# Side-chain replacements in a minibinder against a Chthoniobacter response regulator

The target is the response regulator receiver and SARP domain protein from Chthoniobacter, possibly just one domain of it: MSTLRILHVDDEVALTTIFQIVLEGSGRYEVREESCGRRALDTAREFRPDLILLDKEINGMNGEEVAAKLQEDPTLRGVPIAFVTGGVTRDEAAAESVPTLPKPVSPSELLRFVDDLLNFNACVGSEAK

The starting design is an 80-residue helical minibinder: MEEAIRLVRRLVRLAVSNGEEGAIEHLSKILSALKSGDAKEAIKHIREFADYVERKIKDPALRRELSRIADRVLRELRRQ

In silico complex, binder last:
């Protein structure tokens, strides 16, 4: 079974490390970390992710502006983008038009969130082992 | 420092696989300090983690394993 690729853009490098361990530990995902918002577009073009997770503030940059730049790129427009951020309540996150996971995030919440976004439960499209 | 980070990644994997999500917050602080190169802060947080393990982890086998790896992290940091 091939893994799906997740790009996680967040300047909190301890968090990107933990997310990588949790997501890759499932055996379903390969994770690339990016700690610099200005590099997010270049890294996404190189890695070609199936999902992009963004913090809304990255080195003082506005994550929503980063998301907009990613969505404007023709090679990335079909790639789902979701936020993982500490600046919102759970009610506020649920009201967002873009999928948003509020911090702090448990490992089980993270896996469920990513699985739902990538439709892992329904169909991955790969042959099973 | 790289060996210390590798050991802390093992602690995260053990905590996750055993459902010890409260330990993740402590481990996050250790990783943050290690990645910034702040050995003093990392030592402070690994000691706080060790105290958390003794107070909160009830499974004796898991407690022993987490404590053993935490001690290895401390030894790696002192070699710096």

The site on the target is mostly helical and largely nonpolar. It comprises V13, A14, L15, T17, I18, I21, V22, P107 and S108 in helices, with E12 and S106 in loops. All structures and effects described here are computed, and none has been confirmed by experiment.

At the start, the binder's first helix sets R9, V12 and R13 against target I21, and V16 against target P107. On its second helix, E21 meets target S106 and P107, I24 touches I18, and L31 covers A14, T17 and I18. Binder K35 lies against target V13 and hydrogen-bonds to T17.

Each mutant is made from the best design so far, the incumbent, and compared with it. Replacements always refer to binder residues.

## R9H

R9H is predicted to diminish binding. In the incumbent, this first-helix arginine rests on target I21, but the mutant cannot be placed reliably on the target, so its contacts are unknown. A short, stiff histidine may be a poor substitute for arginine's long, flexible stem. The starting design remains the incumbent.

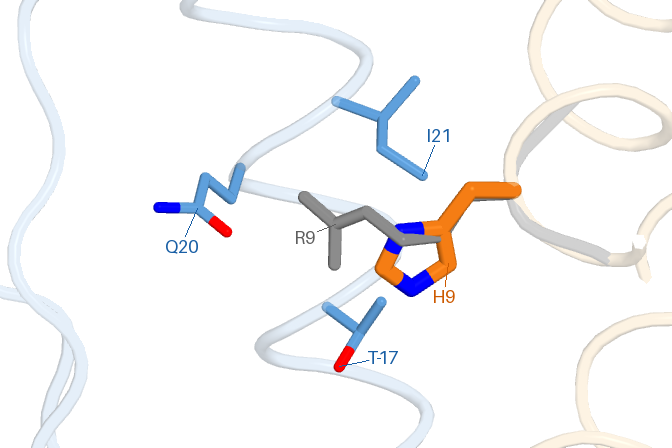
R9H, overlaid on the earlier design's pose near target T17, Q20 and I21, with the old side chain gray, the new one orange and target residues blue. Throughout, dashed lines are the polar contacts of just the one model drawn; the discussion ignores those that don't recur across predictions.

## L31V

Predicted binding falls with L31V, and the leucine stays. From the second helix, it spans target A14, T17 and I18, whereas the valine mutant has no dependable docked structure. Valine is one carbon shorter and less favorable in helices, so it may lose reach, helix stability or both.

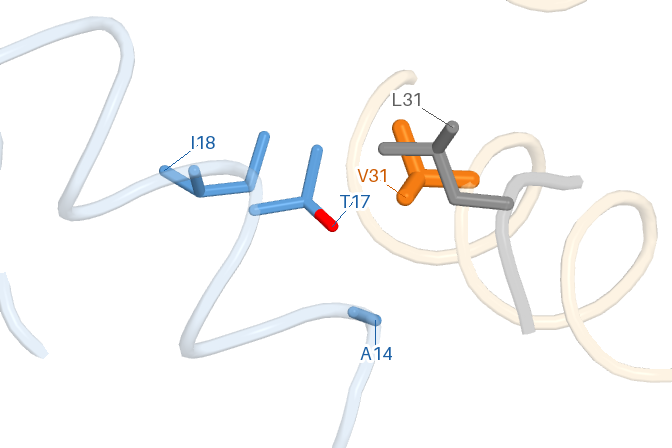
L31V with target A14, T17 and I18.

## V16L and S32I

Together, V16L and S32I are expected to diminish binding, and neither is kept. V16 on the first helix touches target P107, while S32 on the second only grazes A14. Both replacements add bulk and might crowd the interface. The mutant's placement is uncertain, though, and the two effects cannot be separated.

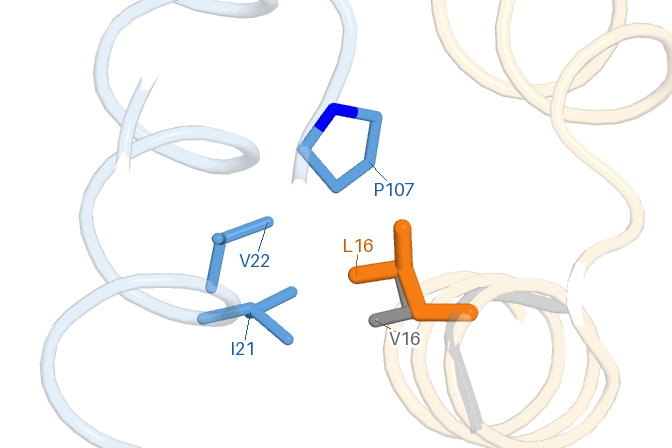
V16L, overlaid on the earlier design's pose, with target I21, V22 and P107.

## L31I and S32I

The pair L31I and S32I also lowers predicted binding and is dropped. No trustworthy arrangement emerges to show what becomes of leucine's contacts with target A14, T17 and I18. Isoleucine is the same size as leucine but branches next to the backbone, and two in a row may fit poorly here. Either replacement could be responsible.

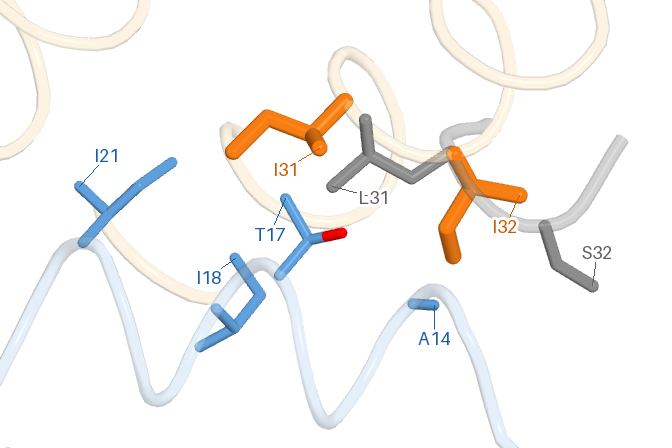
L31I and S32I with target A14, T17, I18 and I21.

## L31D

L31D is predicted to diminish binding sharply, so it is discarded. The mutant's position on the target is unresolved, but the chemistry suggests a cause. Aspartate offers a short, charged side chain where leucine covers the methyl groups of target A14, T17 and I18, and burying a charge there would cost it favorable contact with water.

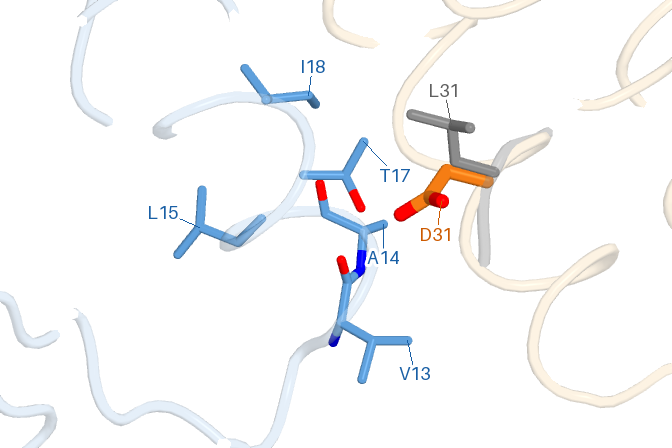
L31D, overlaid on the earlier design's pose, with target V13, A14, L15, T17 and I18.

## R9Y

With R9Y, modelled binding weakens and the incumbent stands. Tyrosine could in principle cover target I21 as arginine does, yet no reliable complex is obtained. Taken with histidine, this suggests that a rigid ring suits position 9 less well than a flexible chain.

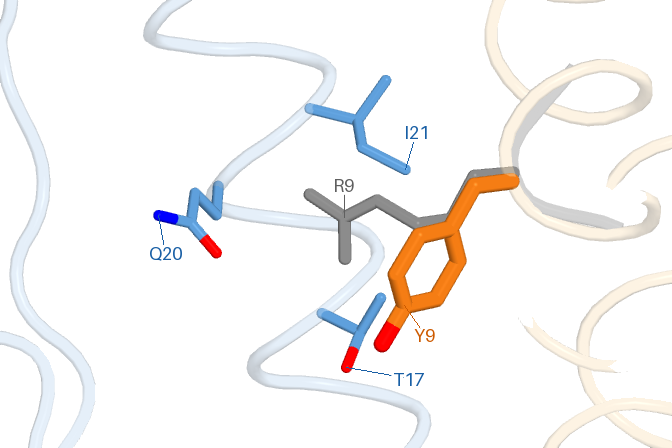
R9Y with target T17, Q20 and I21.

## S28N

S28N is expected to diminish binding and is not carried forward. The serine, on the second helix, just brushes target A14 and I18, and the mutant's docking is too uncertain to interpret. Asparagine may bring a polar amide up to these nonpolar residues without reaching a hydrogen-bond partner that would compensate.

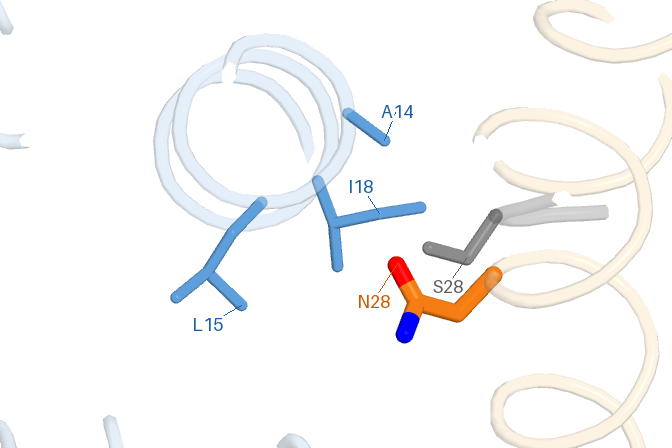
S28N with target A14, L15 and I18.

## L31K

A large drop in predicted binding follows L31K, so leucine is again retained. There is no credible docked structure to compare with the leucine's fit on target A14, T17 and I18. Since lysine and aspartate both fare much worse than leucine, this patch probably disfavors charge of either sign.

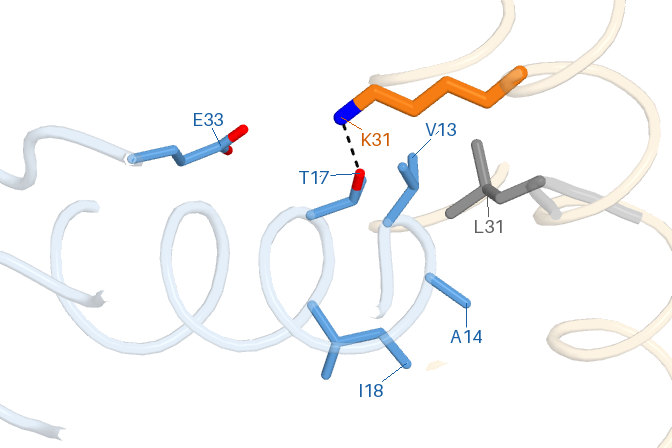
L31K with target V13, A14, T17, I18 and E33.

## R9W and V16I

Combining R9W with V16I is predicted to diminish binding greatly, and both are left behind. The original residues touch target I21 and P107 respectively, while the mutant cannot be positioned with any certainty. Tryptophan fits the pattern of rings faring poorly at position 9, but the larger side chain at 16 may contribute too.

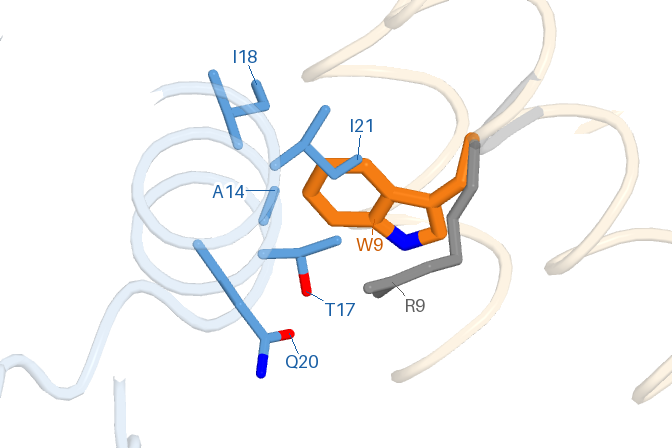
R9W, overlaid on the earlier design's pose, with target A14, T17, I18, Q20 and I21.

## R9K

R9K is predicted to boost binding, and this mutant becomes the incumbent. Where arginine touches only target I21, lysine lies against both I21 and T17. It keeps the positive charge and flexible stem that histidine, tyrosine and tryptophan do not offer. Its slimmer tip may let that stem settle closer to the target helix.

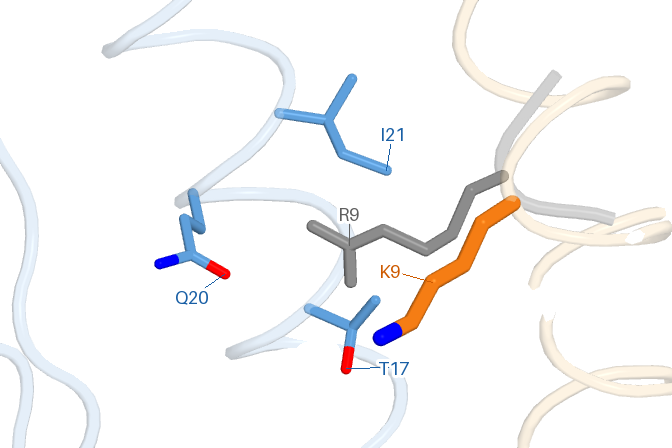
R9K with target T17, Q20 and I21.

## S28H

Added to R9K, S28H boosts predicted binding and is carried forward. Serine's glancing contact with target A14 and I18 gives way to proper packing by the histidine, which also hydrogen-bonds to target E12. The ring seems to do two jobs, covering nonpolar surface with its face while its NH reaches the carboxylate. The smaller asparagine presumably cannot combine these as well.

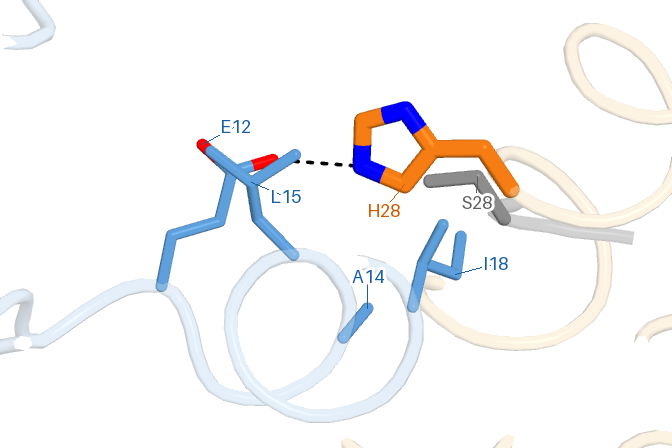
S28H with target E12, A14, L15 and I18.

## R10E and K35Y

R10E and K35Y together are expected to boost binding, and both join R9K and S28H in the incumbent. Position 10, on the first helix, has no persistent target contact as either arginine or glutamate. On the second helix, tyrosine preserves lysine's contact with target V13 and a hydrogen bond to T17, and it adds packing on A14. Binder I24 also regains its contact with target I18, which had lapsed since the starting design.

The broad ring with its polar hydroxyl is the more obvious explanation. Neither replacement is tested alone, however, and the charge reversal at 10 could help indirectly.

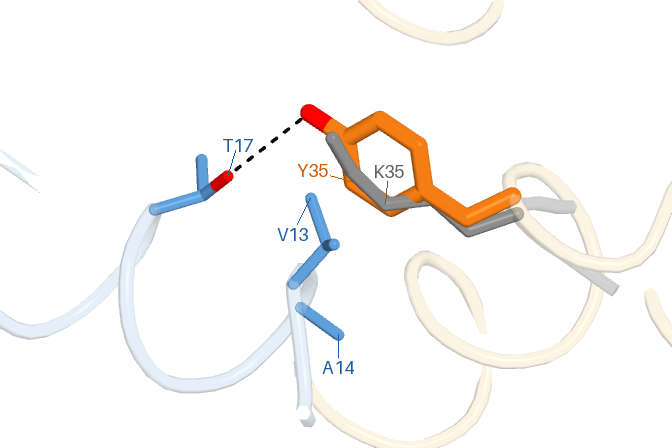
K35Y with target V13, A14 and T17.

## S32G

S32G leaves predicted binding essentially unchanged, so the incumbent keeps its serine. That residue skims target E12 and A14, and glycine skims only A14. The serine side chain apparently contributes little at this edge of the interface.

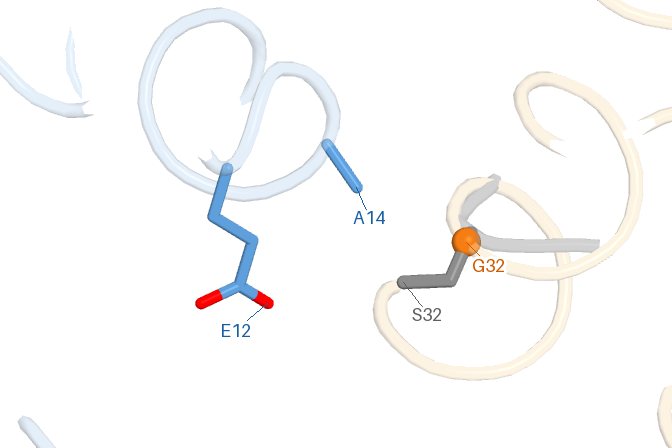
S32G with target E12 and A14.

## I30V

No appreciable change in binding is predicted for I30V, and it is not adopted. Although position 30 is next to L31 on the second helix, neither isoleucine nor valine makes lasting contact with the target. The binder seems to tolerate losing one carbon here.

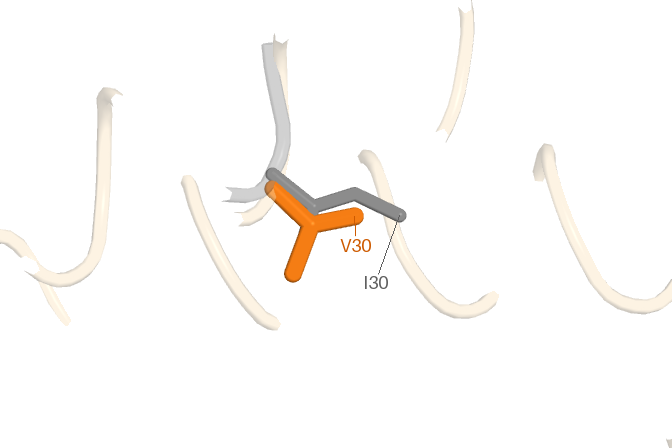
I30V, with no target residue close enough to be drawn.

## R64S

Modelled binding holds about level with R64S, and the incumbent is unchanged. This position is on the fourth helix and has no consistent target contact before or after. Its positive charge therefore appears to matter little to the interface.

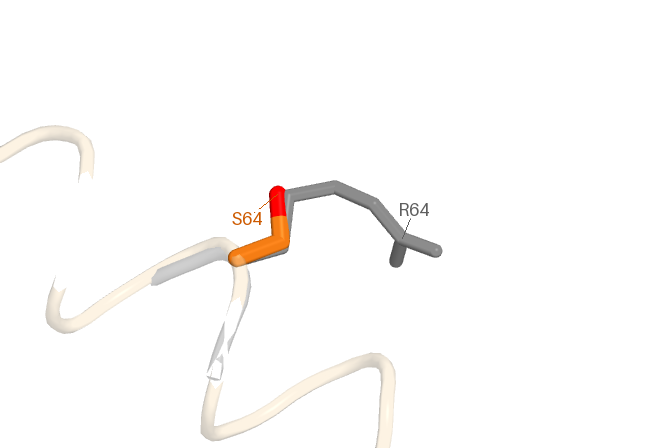
R64S, with no target residue close enough to be drawn.

## E21R

E21R is predicted to diminish binding severely and is rejected. In the incumbent, binder E21 does more than it did at the start: it rests on target P107 and hydrogen-bonds to S106, S108 and the backbone of S108. Arginine keeps only packing against S106, and binder I24 loses target I18 as well.

A carboxylate is well suited to accepting hydrogen bonds from serine hydroxyls and a backbone NH. Arginine is a donor, so the loss of this network probably explains much of the decline.

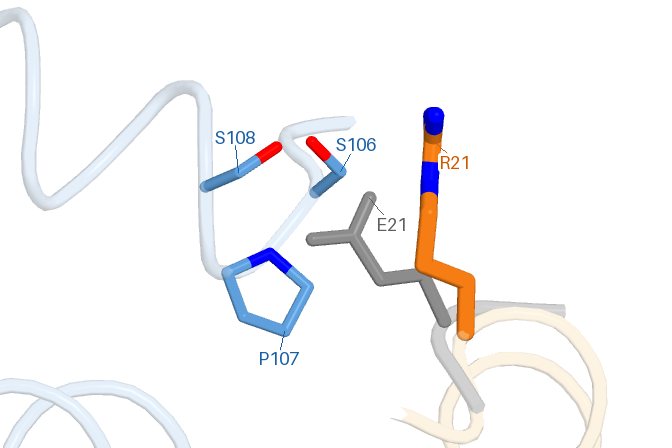
E21R with target S106, P107 and S108.

## R13Q

R13Q makes little difference to predicted binding, and arginine stays. Both side chains lie against target I21 from the first helix. The contact likely depends on the aliphatic stem they share more than on a charged tip.

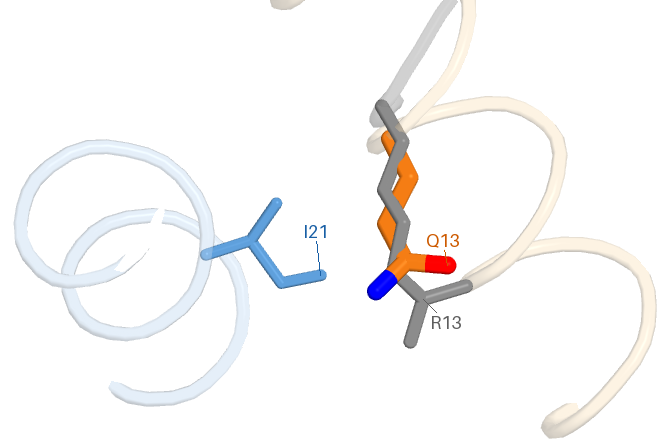
R13Q with target I21.

## E21W and Y35L

Binding is expected to diminish when E21W is paired with Y35L, so the incumbent holds. Tryptophan still touches target P107 but makes none of glutamate's hydrogen bonds to S106 and S108. Leucine still covers target V13 and A14 but has no hydroxyl to bond to T17. The contact between binder I24 and target I18 also disappears.

Both positions thus keep nonpolar contact while giving up hydrogen bonds. That plausibly accounts for the decline, although each replacement's share is unknown.

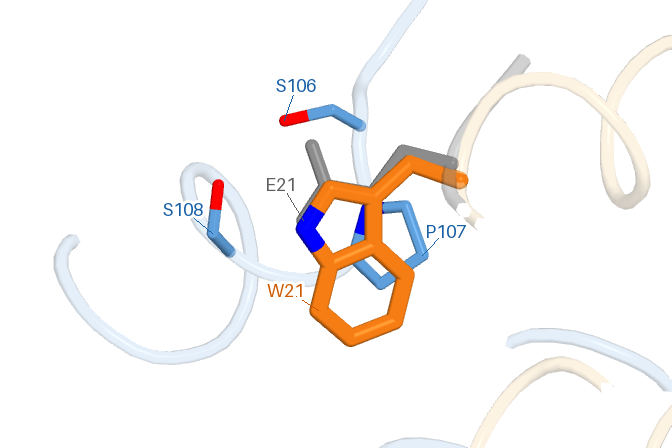
E21W with target S106, P107 and S108.

## The overall best design

The best design carries R9K, R10E, S28H and K35Y: MEEAIRLVKELVRLAVSNGEEGAIEHLHKILSALYSGDAKEAIKHIREFADYVERKIKDPALRRELSRIADRVLRELRRQ

It is predicted to bind far better than the starting design, and its interface is modelled with confidence.

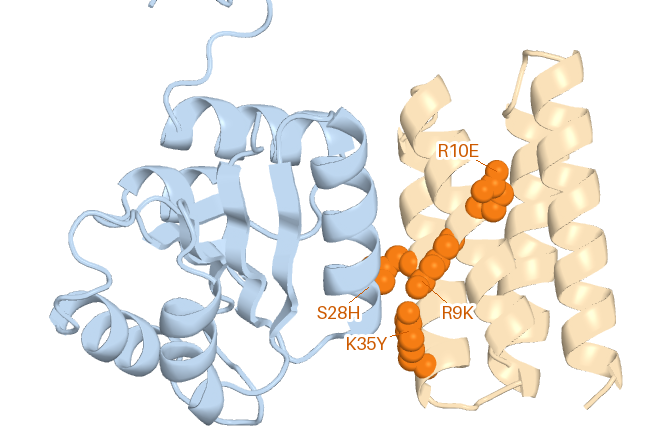
The whole final complex, with the target pale blue, the binder pale orange and side chains that differ from the start shown as orange spheres.

## What this target wants from a binder

The predictions favor a nonpolar center with hydrogen bonds around it. On the binder's second helix, L31 covers target A14 and I18, and I24 covers I18 and P107. Leucine is preferred at 31, where valine fares worse and either charge much worse.

Around that center, the predictions favor glutamate at binder position 21 to accept hydrogen bonds from target S106 and S108. At 28 they favor histidine, which bonds to target E12 and, in the final complex, covers A14, L15 and I18. Tyrosine at 35 combines packing on target V13 and A14 with a hydrogen bond to T17, though its gain is seen only alongside R10E.

On the first helix, K9, V12 and R13 gather around target I21. Position 9 does best with slender, flexible lysine, while 13 accepts glutamine about as well as arginine. Trimming the side chain at 30, 32 or 64 has little effect.

The predictions argue against rings at 9, charge at 31, asparagine at 28 and giving up the carboxylate at 21. Larger residues at 16 and 32 also call for caution, although they appear only in double mutants.